# A nanobody against a turtle C-type lectin domain

The starting design is a 116-residue nanobody bound to a C-type lectin domain-containing protein from Testudinoidea. Every structure and effect on binding here comes from prediction, and none has been measured.

Target: LPLSKSGKGSECKLCPRHWVLHMDKCYWVSKENKYWRSGRDDCSQRGSDLLVIQDREELVKNNLTGNQNPVWIGLSTTSSGRMWTWVDGSKFTVSGPAEETSCAAVKKTQIKSEICNTHYKWICQKEAVLI

Starting nanobody: QVQLQESGGGLVQAGGSLRLSCVASGRLPENRVLVWFRQAPGKERKFVAAIFLEFTMYAESVKGRFTISRDNAKNTVHLQMNSLKPEDTAVYYCHSFNRKTGEEYWGKGTQVTVSS

Predicted structure:
């Protein structure tokens, strides 16, 4: 597989072909539009999961998100039924119950609450492989 | 220990505007989620808006009317509330959550009352 490299010194980190390497992680944006769950399942089949936004470096990588349409990320209320939770199990907020099951998509810098059975592109992320 | 203090609440006519502020007593790292919640009398506390890094998120009921923003130099988060409606009447709470540690802080709330 062709490899992307990042970093300095002796460390070399690799991503699969067509994935974008940034620091320790690989990112990929789908070409298809699917429901949130279908996008998550696709990420799982690629050895990854939907995007979890963790720190400032994530903003640079989000140049992969569309400016016209939202793109699914790994945030929803489907896991807890009551609060927004990332797919890695961490919480986004601690709040009272959500009125409906919702999923999150990103457009530019806005995280949008969307109906999970909407067709959007999605972003997968996984750890880069250290050589 | 961080403490959060809301201000800017009050009585306003429908269609009016208010700007809420929440000041933290200590530095809030940029990777914390800063959230406004509201609780109407007899209702559960509900999410209003959040800011995390440069990302914002809004409840559907406030989209296009409310804007959350952050002033890191002043350790402050704001909620600009325009086109207010009587159903926006609630106690508004500022909340800070660290997703890595589970550490959270709540303000004591500020009352917003929107009269018809």
């Amino acid at each position: 597989l062709p490899l992307s490299k990042s970093g300095k010194g002796s460390e070399c980190k690799l991503c699969p072909r067509h994935w974008v390497l940034h620091m320790d992680k690989c990112y990929w944006v789908s070409k298809e539009n699917k429901y949130w769950r279908s996008g998550r399942d696709d990420c799982s089949q690629r050895g990854s999961d939907l995007l979890v936004i963790q720190d400032r470096e994530e903003l640079v990588k989000n140049n992969l998100t569309g400016n016209q349409n939202p793109v699914w990320i790994g945030l929803s209320t489907t896991s807890s039924g009551r609060m927004w939770t990332w797919v890695d199990g961490s919480k986004f907020t601690v709040s009272g119950p959500a009125e409906e099951t919702s999923c999150a998509a990103v457009k530019k810098t806005q995280i949008k609450s969307e109906i999970c059975n909407t067709h959007y592109k999605w972003i997968c992320q996984k750890e880069a492989v250290l050589i | 220990q961080v403490q959060l203090q809301e201000s800017g609440g009050g009585l306003v006519q429908a269609g009016g505007s208010l700007r809420l502020s929440c000041v933290a007593s200590g530095r809030l790292p940029e990777n914390r989620v800063l959230v406004w919640f509201r609780q109407a009398p007899g209702k559960e506390r509900k999410f209003v808006a959040a800011i995390f890094l440069e990302f914002t998120m809004y409840a559907e009921s406030v989209k296009g009317r409310f804007t959350i923003s952050r002033d890191n130099a002043k350790n402050t988060v704001h909620l600009q509330m325009n086109s207010l409606k009587p159903e926006d009447t609630a106690v508004y709470y500022c909340h800070s959550f660290n997703r890595k540690t589970g550490e959270e802080y709540w303000g004591k709330g500020t009352q917003v009352t929107v009269s018809s």

Numbering runs sequentially along each chain rather than following an antibody scheme.

The nanobody's CDR2 sits at the center of the interface. Its Phe52, Phe55 and Met57 cover a hydrophobic surface that includes target Ile53, Leu59, Trp84, Phe92 and Ile111, and its Thr56 forms backbone hydrogen bonds with target Thr109 and Ile111. On one flank, binder Glu30 and Glu54 pair with target Arg56. On the other, CDR3 and the framework meet the target loop around Lys91 and Val94.

Each mutant is compared with the working design, the best so far. All substitutions are in the binder.

## Glu54Phe + Phe55His

In CDR2, Glu54 pairs with target Arg56 and touches Leu59, while Phe55 packs against target Ile53, Leu59, Val106, Thr109 and Ile111. Predicted affinity for this mutant is severely compromised.

No reliable pose emerges. Losing a charge pair and putting a polar ring on a greasy patch could each be responsible.

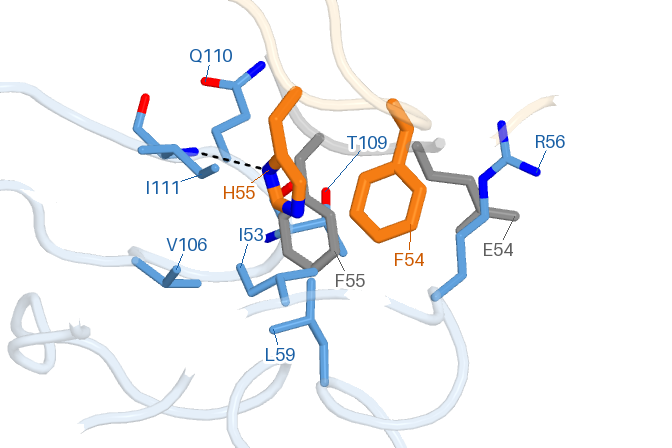
Glu54Phe + Phe55His near target Ile53, Arg56, Leu59 and Ile111, with old side chains gray, new ones orange and target residues blue. Each close-up shows one of several predicted models, with close polar atoms joined by dashes; the discussion ignores those that don't recur across predictions.

## Phe55Asn + Tyr58Arg

This mutant replaces Phe55 on its hydrophobic patch and CDR2's Tyr58, which only grazes target Gln110. What the pair does to modelled binding is reduce it sharply.

Again the binder has no dependable placement. A small amide probably covers the patch poorly, though Arg58 may share the blame.

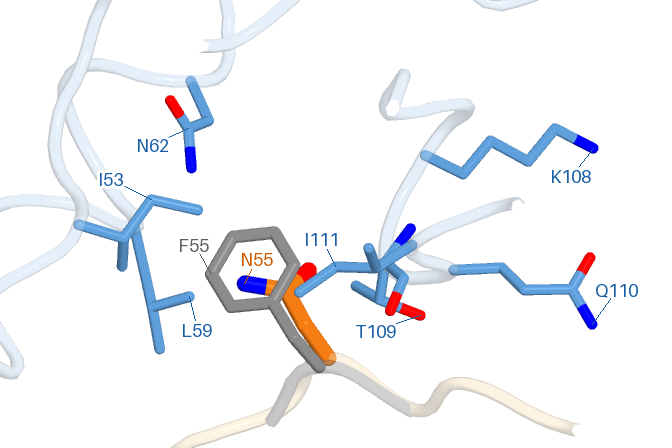
Phe55Asn laid onto the earlier design's pose, near target Ile53, Leu59, Thr109 and Ile111.

## Phe97Lys

Phe97, in CDR3, rests on target Lys91 and Val94. Phe97Lys leaves the nanobody an about equally good binder in the prediction, and is not kept.

Lys97 makes no lasting contact. Elsewhere, binder Glu30 packs on target Arg56, and binder Asn31 and Lys100 reach target Asp55, the lysine through a salt bridge. These gains may offset the lost ring.

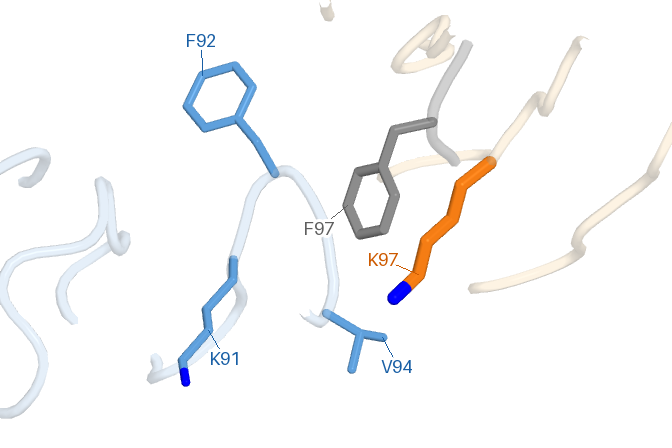
Phe97Lys beside target Lys91, Phe92 and Val94.

## Val33Ser + Phe55Arg

Val33, in CDR1, leans on target Phe92, and Phe55 covers the patch around target Leu59 and Ile111. Computed affinity for the pair is badly compromised.

The pose is too uncertain to read. Both substitutions put polar groups against nonpolar surface, which likely costs water interactions without replacing them, but their effects cannot be separated.

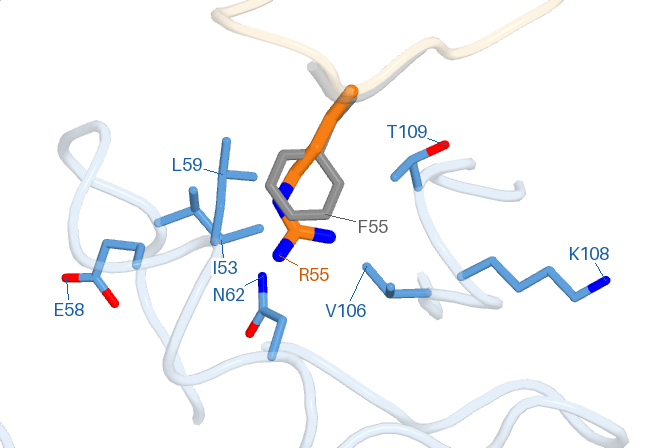
Val33Ser + Phe55Arg, showing Arg55 laid onto the earlier design's pose near target Ile53, Leu59 and Val106.

## Phe52Tyr

Phe52, in CDR2, packs against target Ile53 and Phe92. Its predicted effect on binding when changed to tyrosine is a large improvement, and this becomes the working design.

Tyr52 keeps both contacts, adds target Trp86 and hydrogen-bonds to the backbone of target Ile53. Binder Leu53 also gains target Gln54. The added hydroxyl probably anchors a ring that already fits.

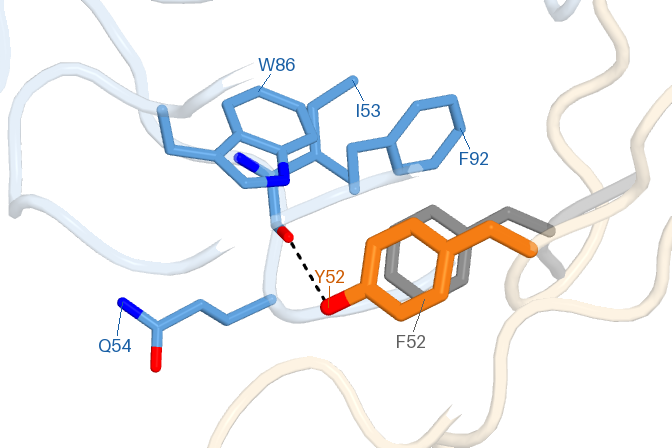
Phe52Tyr among target Ile53, Gln54, Trp86 and Phe92.

## Phe55Trp

Phe55 now touches target Arg56 as well as Ile53, Leu59, Val106, Thr109 and Ile111. Phe55Trp leaves the nanobody a much weaker binder by prediction.

Trp55 retains only target Ile111, and binder Leu53 loses target Gln54. Tryptophan is hydrophobic, but its double ring seems too bulky for this site.

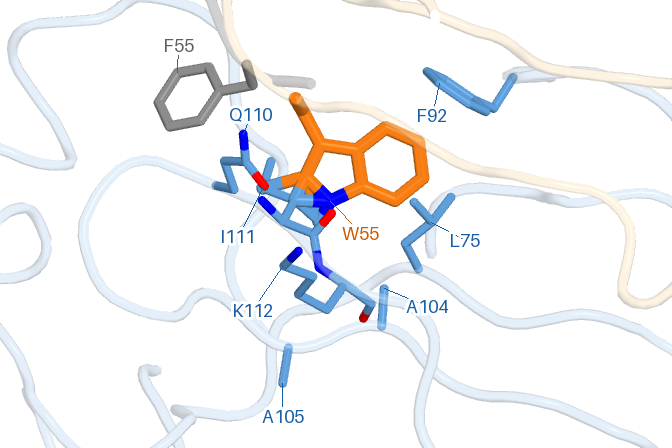
Phe55Trp with target Leu75, Phe92, Gln110 and Ile111.

## Val33Ala

Val33 of CDR1 packs on target Phe92. Expected affinity for Val33Ala is heavily compromised.

Ala33 still touches Phe92, but binder Leu53 loses target Gln54, and binder Phe55 trades target Ile53 for Gln110. These small shifts hardly explain so large a drop. Perhaps valine's branches help hold CDR2 in place.

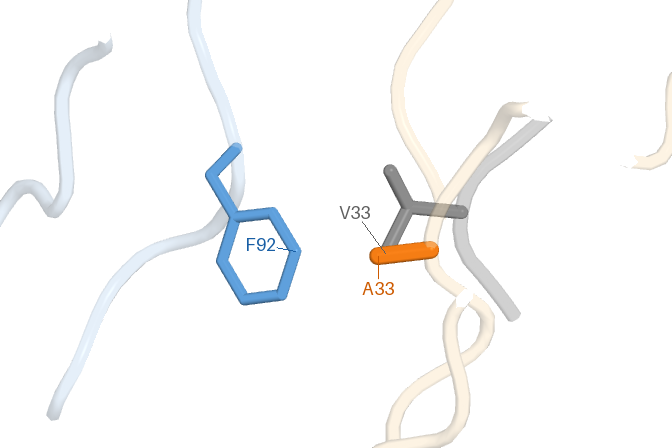
Val33Ala next to target Phe92.

## Arg99Trp

Arg99, in CDR3, forms a salt bridge with target Asp88 and a hydrogen bond with Ser90. What Arg99Trp does to computed binding is reduce it.

Trp99 packs on target Val52, Gln54, Trp86 and Ser90, but the pose shifts. Binder Tyr52 and Phe55 both lose their packing on target Ile53, and Phe55 picks up target Leu75 and Trp84. The new packing apparently cannot repay the lost polar bonds and disturbed CDR2.

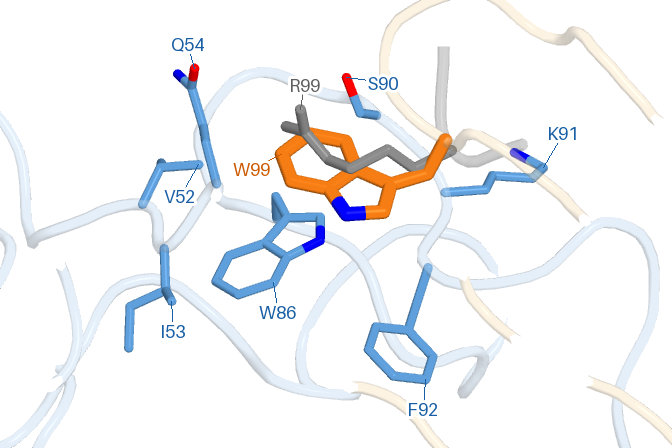
Arg99Trp near target Val52, Gln54, Trp86 and Ser90.

## Arg99Gly

This substitution removes the side chain that bonds to target Asp88 and Ser90. Arg99Gly leaves the nanobody a weaker predicted binder.

Gly99 makes a backbone hydrogen bond with target Lys91, while binder Glu54 loses its salt bridge to target Arg56. With both a large and a minimal replacement falling short, arginine's polar tip likely matters.

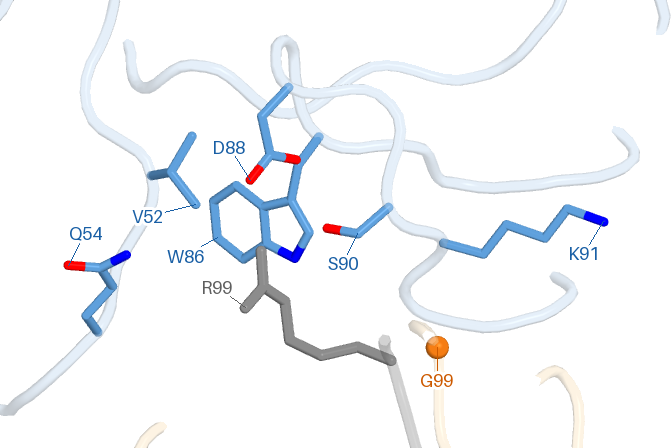
Arg99Gly near target Trp86, Asp88, Ser90 and Lys91.

## Phe55Leu

Phe55 lies against target Ile53, Arg56, Leu59, Val106, Thr109 and Ile111. Modelled affinity for Phe55Leu is improved, and the substitution joins Tyr52 in the working design.

Leu55 keeps all those partners except Arg56, although binder Tyr52 loses its packing on target Ile53. Since the interface gains no contacts, the benefit may lie in fit: a compact aliphatic side chain could settle more easily where tryptophan seems crowded.

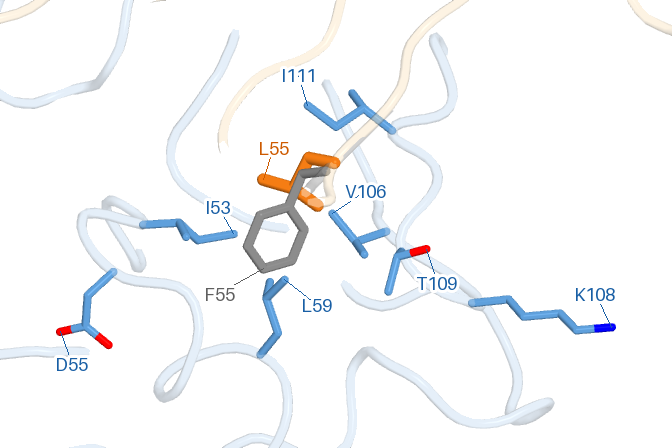
Phe55Leu among target Ile53, Leu59, Val106, Thr109 and Ile111.

## Pro29Ser

Pro29, in CDR1, has no persistent contact with the target. What Pro29Ser does to predicted binding is essentially nothing, so proline stays.

Ser29 is equally uninvolved, suggesting that the interface depends little on this side chain.

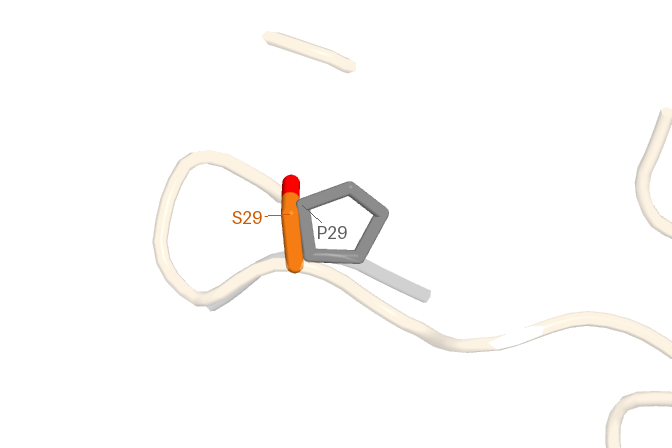
Pro29Ser, with no target residue close enough to draw.

## Glu30Asp + Phe97Leu

Glu30, in CDR1, pairs with target Arg56, and Phe97 now touches only target Lys91. Together the substitutions leave the nanobody a stronger binder in the model, and both are carried forward.

Asp30 preserves the salt bridge, and Leu97 packs on target Lys91, Thr93 and Val94. In the framework, binder Phe37 gains target Ser95, while binder Phe47 moves from target Thr93 to Gly96 and Pro97. Closer seating along this loop is a plausible cause, though neither substitution is tested alone.

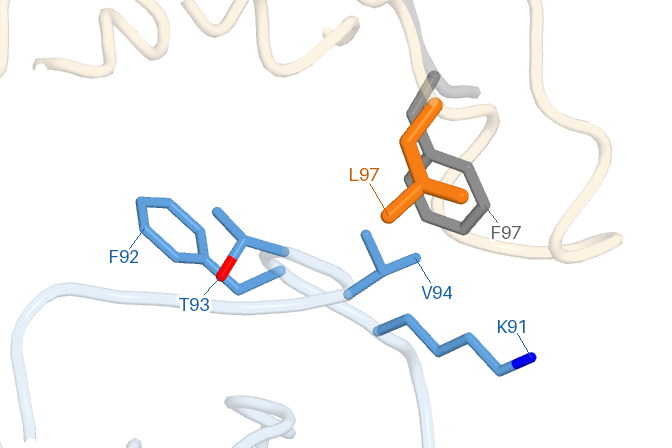
Glu30Asp + Phe97Leu, showing position 97 beside target Lys91, Thr93 and Val94.

## Tyr58Leu + Leu97Asp

Tyr58 brushes target Pro97 and Gln110, while Leu97 rests on target Lys91, Thr93 and Val94. Predicted affinity for this pair is compromised.

Neither new side chain holds a contact, and the framework loses its packing on target Ser95, Gly96 and Pro97. Asp97 forms no salt bridge with nearby target Lys91. Losing leucine's packing may loosen this flank, but Leu58 could also contribute.

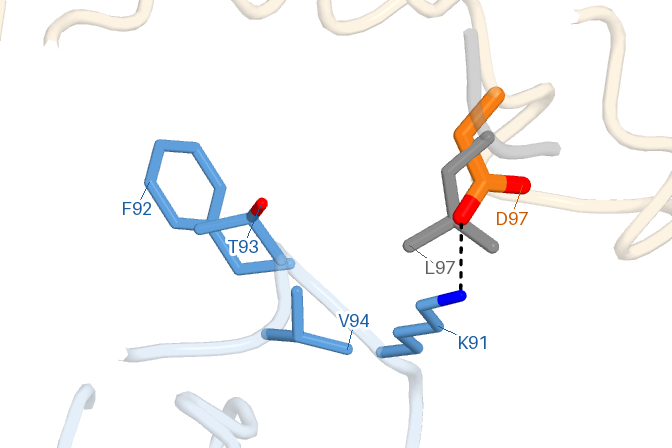
Tyr58Leu + Leu97Asp, showing position 97 near target Lys91, Thr93 and Val94.

## Met57Leu + Leu97Ile

Met57, in CDR2, reaches target Trp84, Pro97, Ile111 and Ser113, and Leu97 spans target Lys91, Thr93 and Val94. The expected effect of changing both is to reduce binding.

Leu57 keeps Trp84 and Ile111 but exchanges the others for target Phe92, and Ile97 retains only Lys91. The framework again loses target Ser95, Gly96 and Pro97, with binder Phe47 returning to target Thr93. Both replacements are hydrophobic, so shape probably matters at one or both positions.

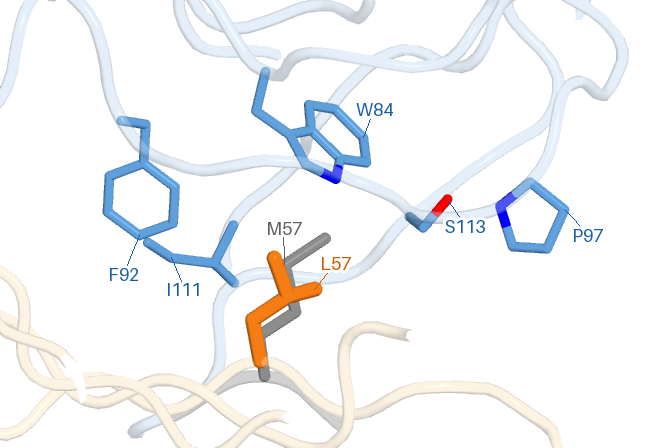
Met57Leu + Leu97Ile, showing position 57 among target Trp84, Phe92, Pro97 and Ile111.

## Val35Leu + Tyr52Val

Val35, in CDR1, just reaches target Thr93. Tyr52 hydrogen-bonds to the backbone of target Ile53 and packs on Ile53, Trp86 and Phe92. Changing both leaves the nanobody a far weaker binder by computation.

Leu35 packs on Thr93, but Val52 keeps only Phe92, and the framework loses target Ser95 and Gly96. Given the earlier gain from tyrosine, losing its ring and hydroxyl is the likelier cause, although Leu35 cannot be cleared.

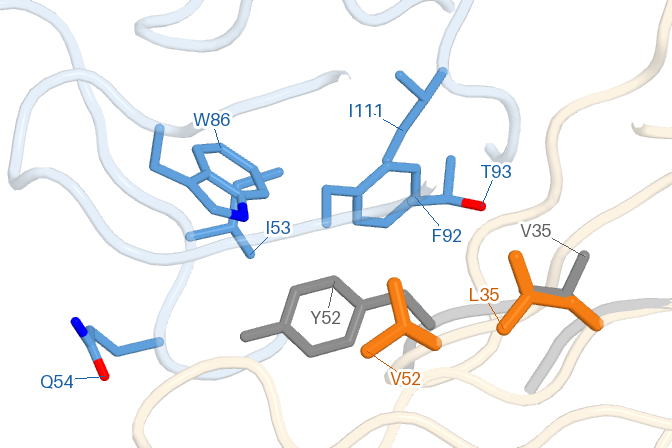
Val35Leu + Tyr52Val near target Ile53, Trp86, Phe92 and Thr93.

## The final design

The best design carries Glu30Asp + Phe52Tyr + Phe55Leu + Phe97Leu. It is predicted to bind far better than the start, with a confidently modelled interface.

Final nanobody: QVQLQESGGGLVQAGGSLRLSCVASGRLPDNRVLVWFRQAPGKERKFVAAIYLELTMYAESVKGRFTISRDNAKNTVHLQMNSLKPEDTAVYYCHSLNRKTGEEYWGKGTQVTVSS

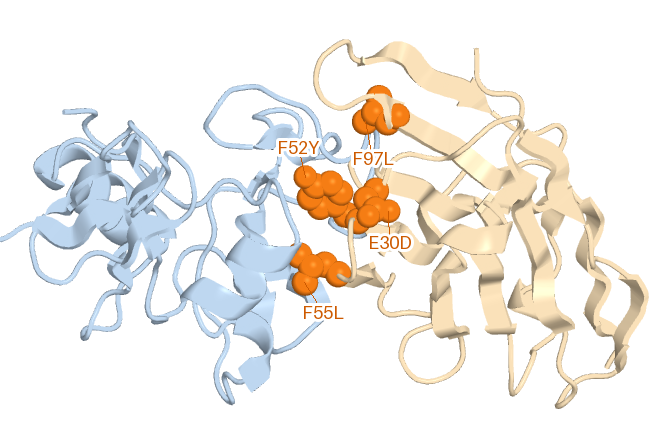
The final complex, with the target pale blue, the binder pale orange and side chains that differ from the start as orange spheres.

## What this target wants

The predictions favor a closely fitted CDR2. Tyrosine at binder position 52 packs among target Ile53, Trp86 and Phe92 and bonds to the Ile53 backbone. Leucine at 55 suits the patch formed by target Ile53, Leu59 and Ile111. Binder Thr56 keeps its backbone bonds throughout to the final design, with Met57 on target Trp84 and Val33 on target Phe92.

On the flanks, the favored binder has an acidic residue at 30 facing target Arg56, and leucine at 97 along target Lys91, Thr93 and Val94. Arginine is preferred at 99, although in the final model it bonds to target Ser90 and the Lys91 backbone rather than Asp88.

The predictions disfavor tryptophan at 55, alanine at 33, and tryptophan or glycine at 99. Polar residues at 55, valine at 52, leucine at 57, and aspartate or isoleucine at 97 also look unpromising, though each is seen only alongside another substitution.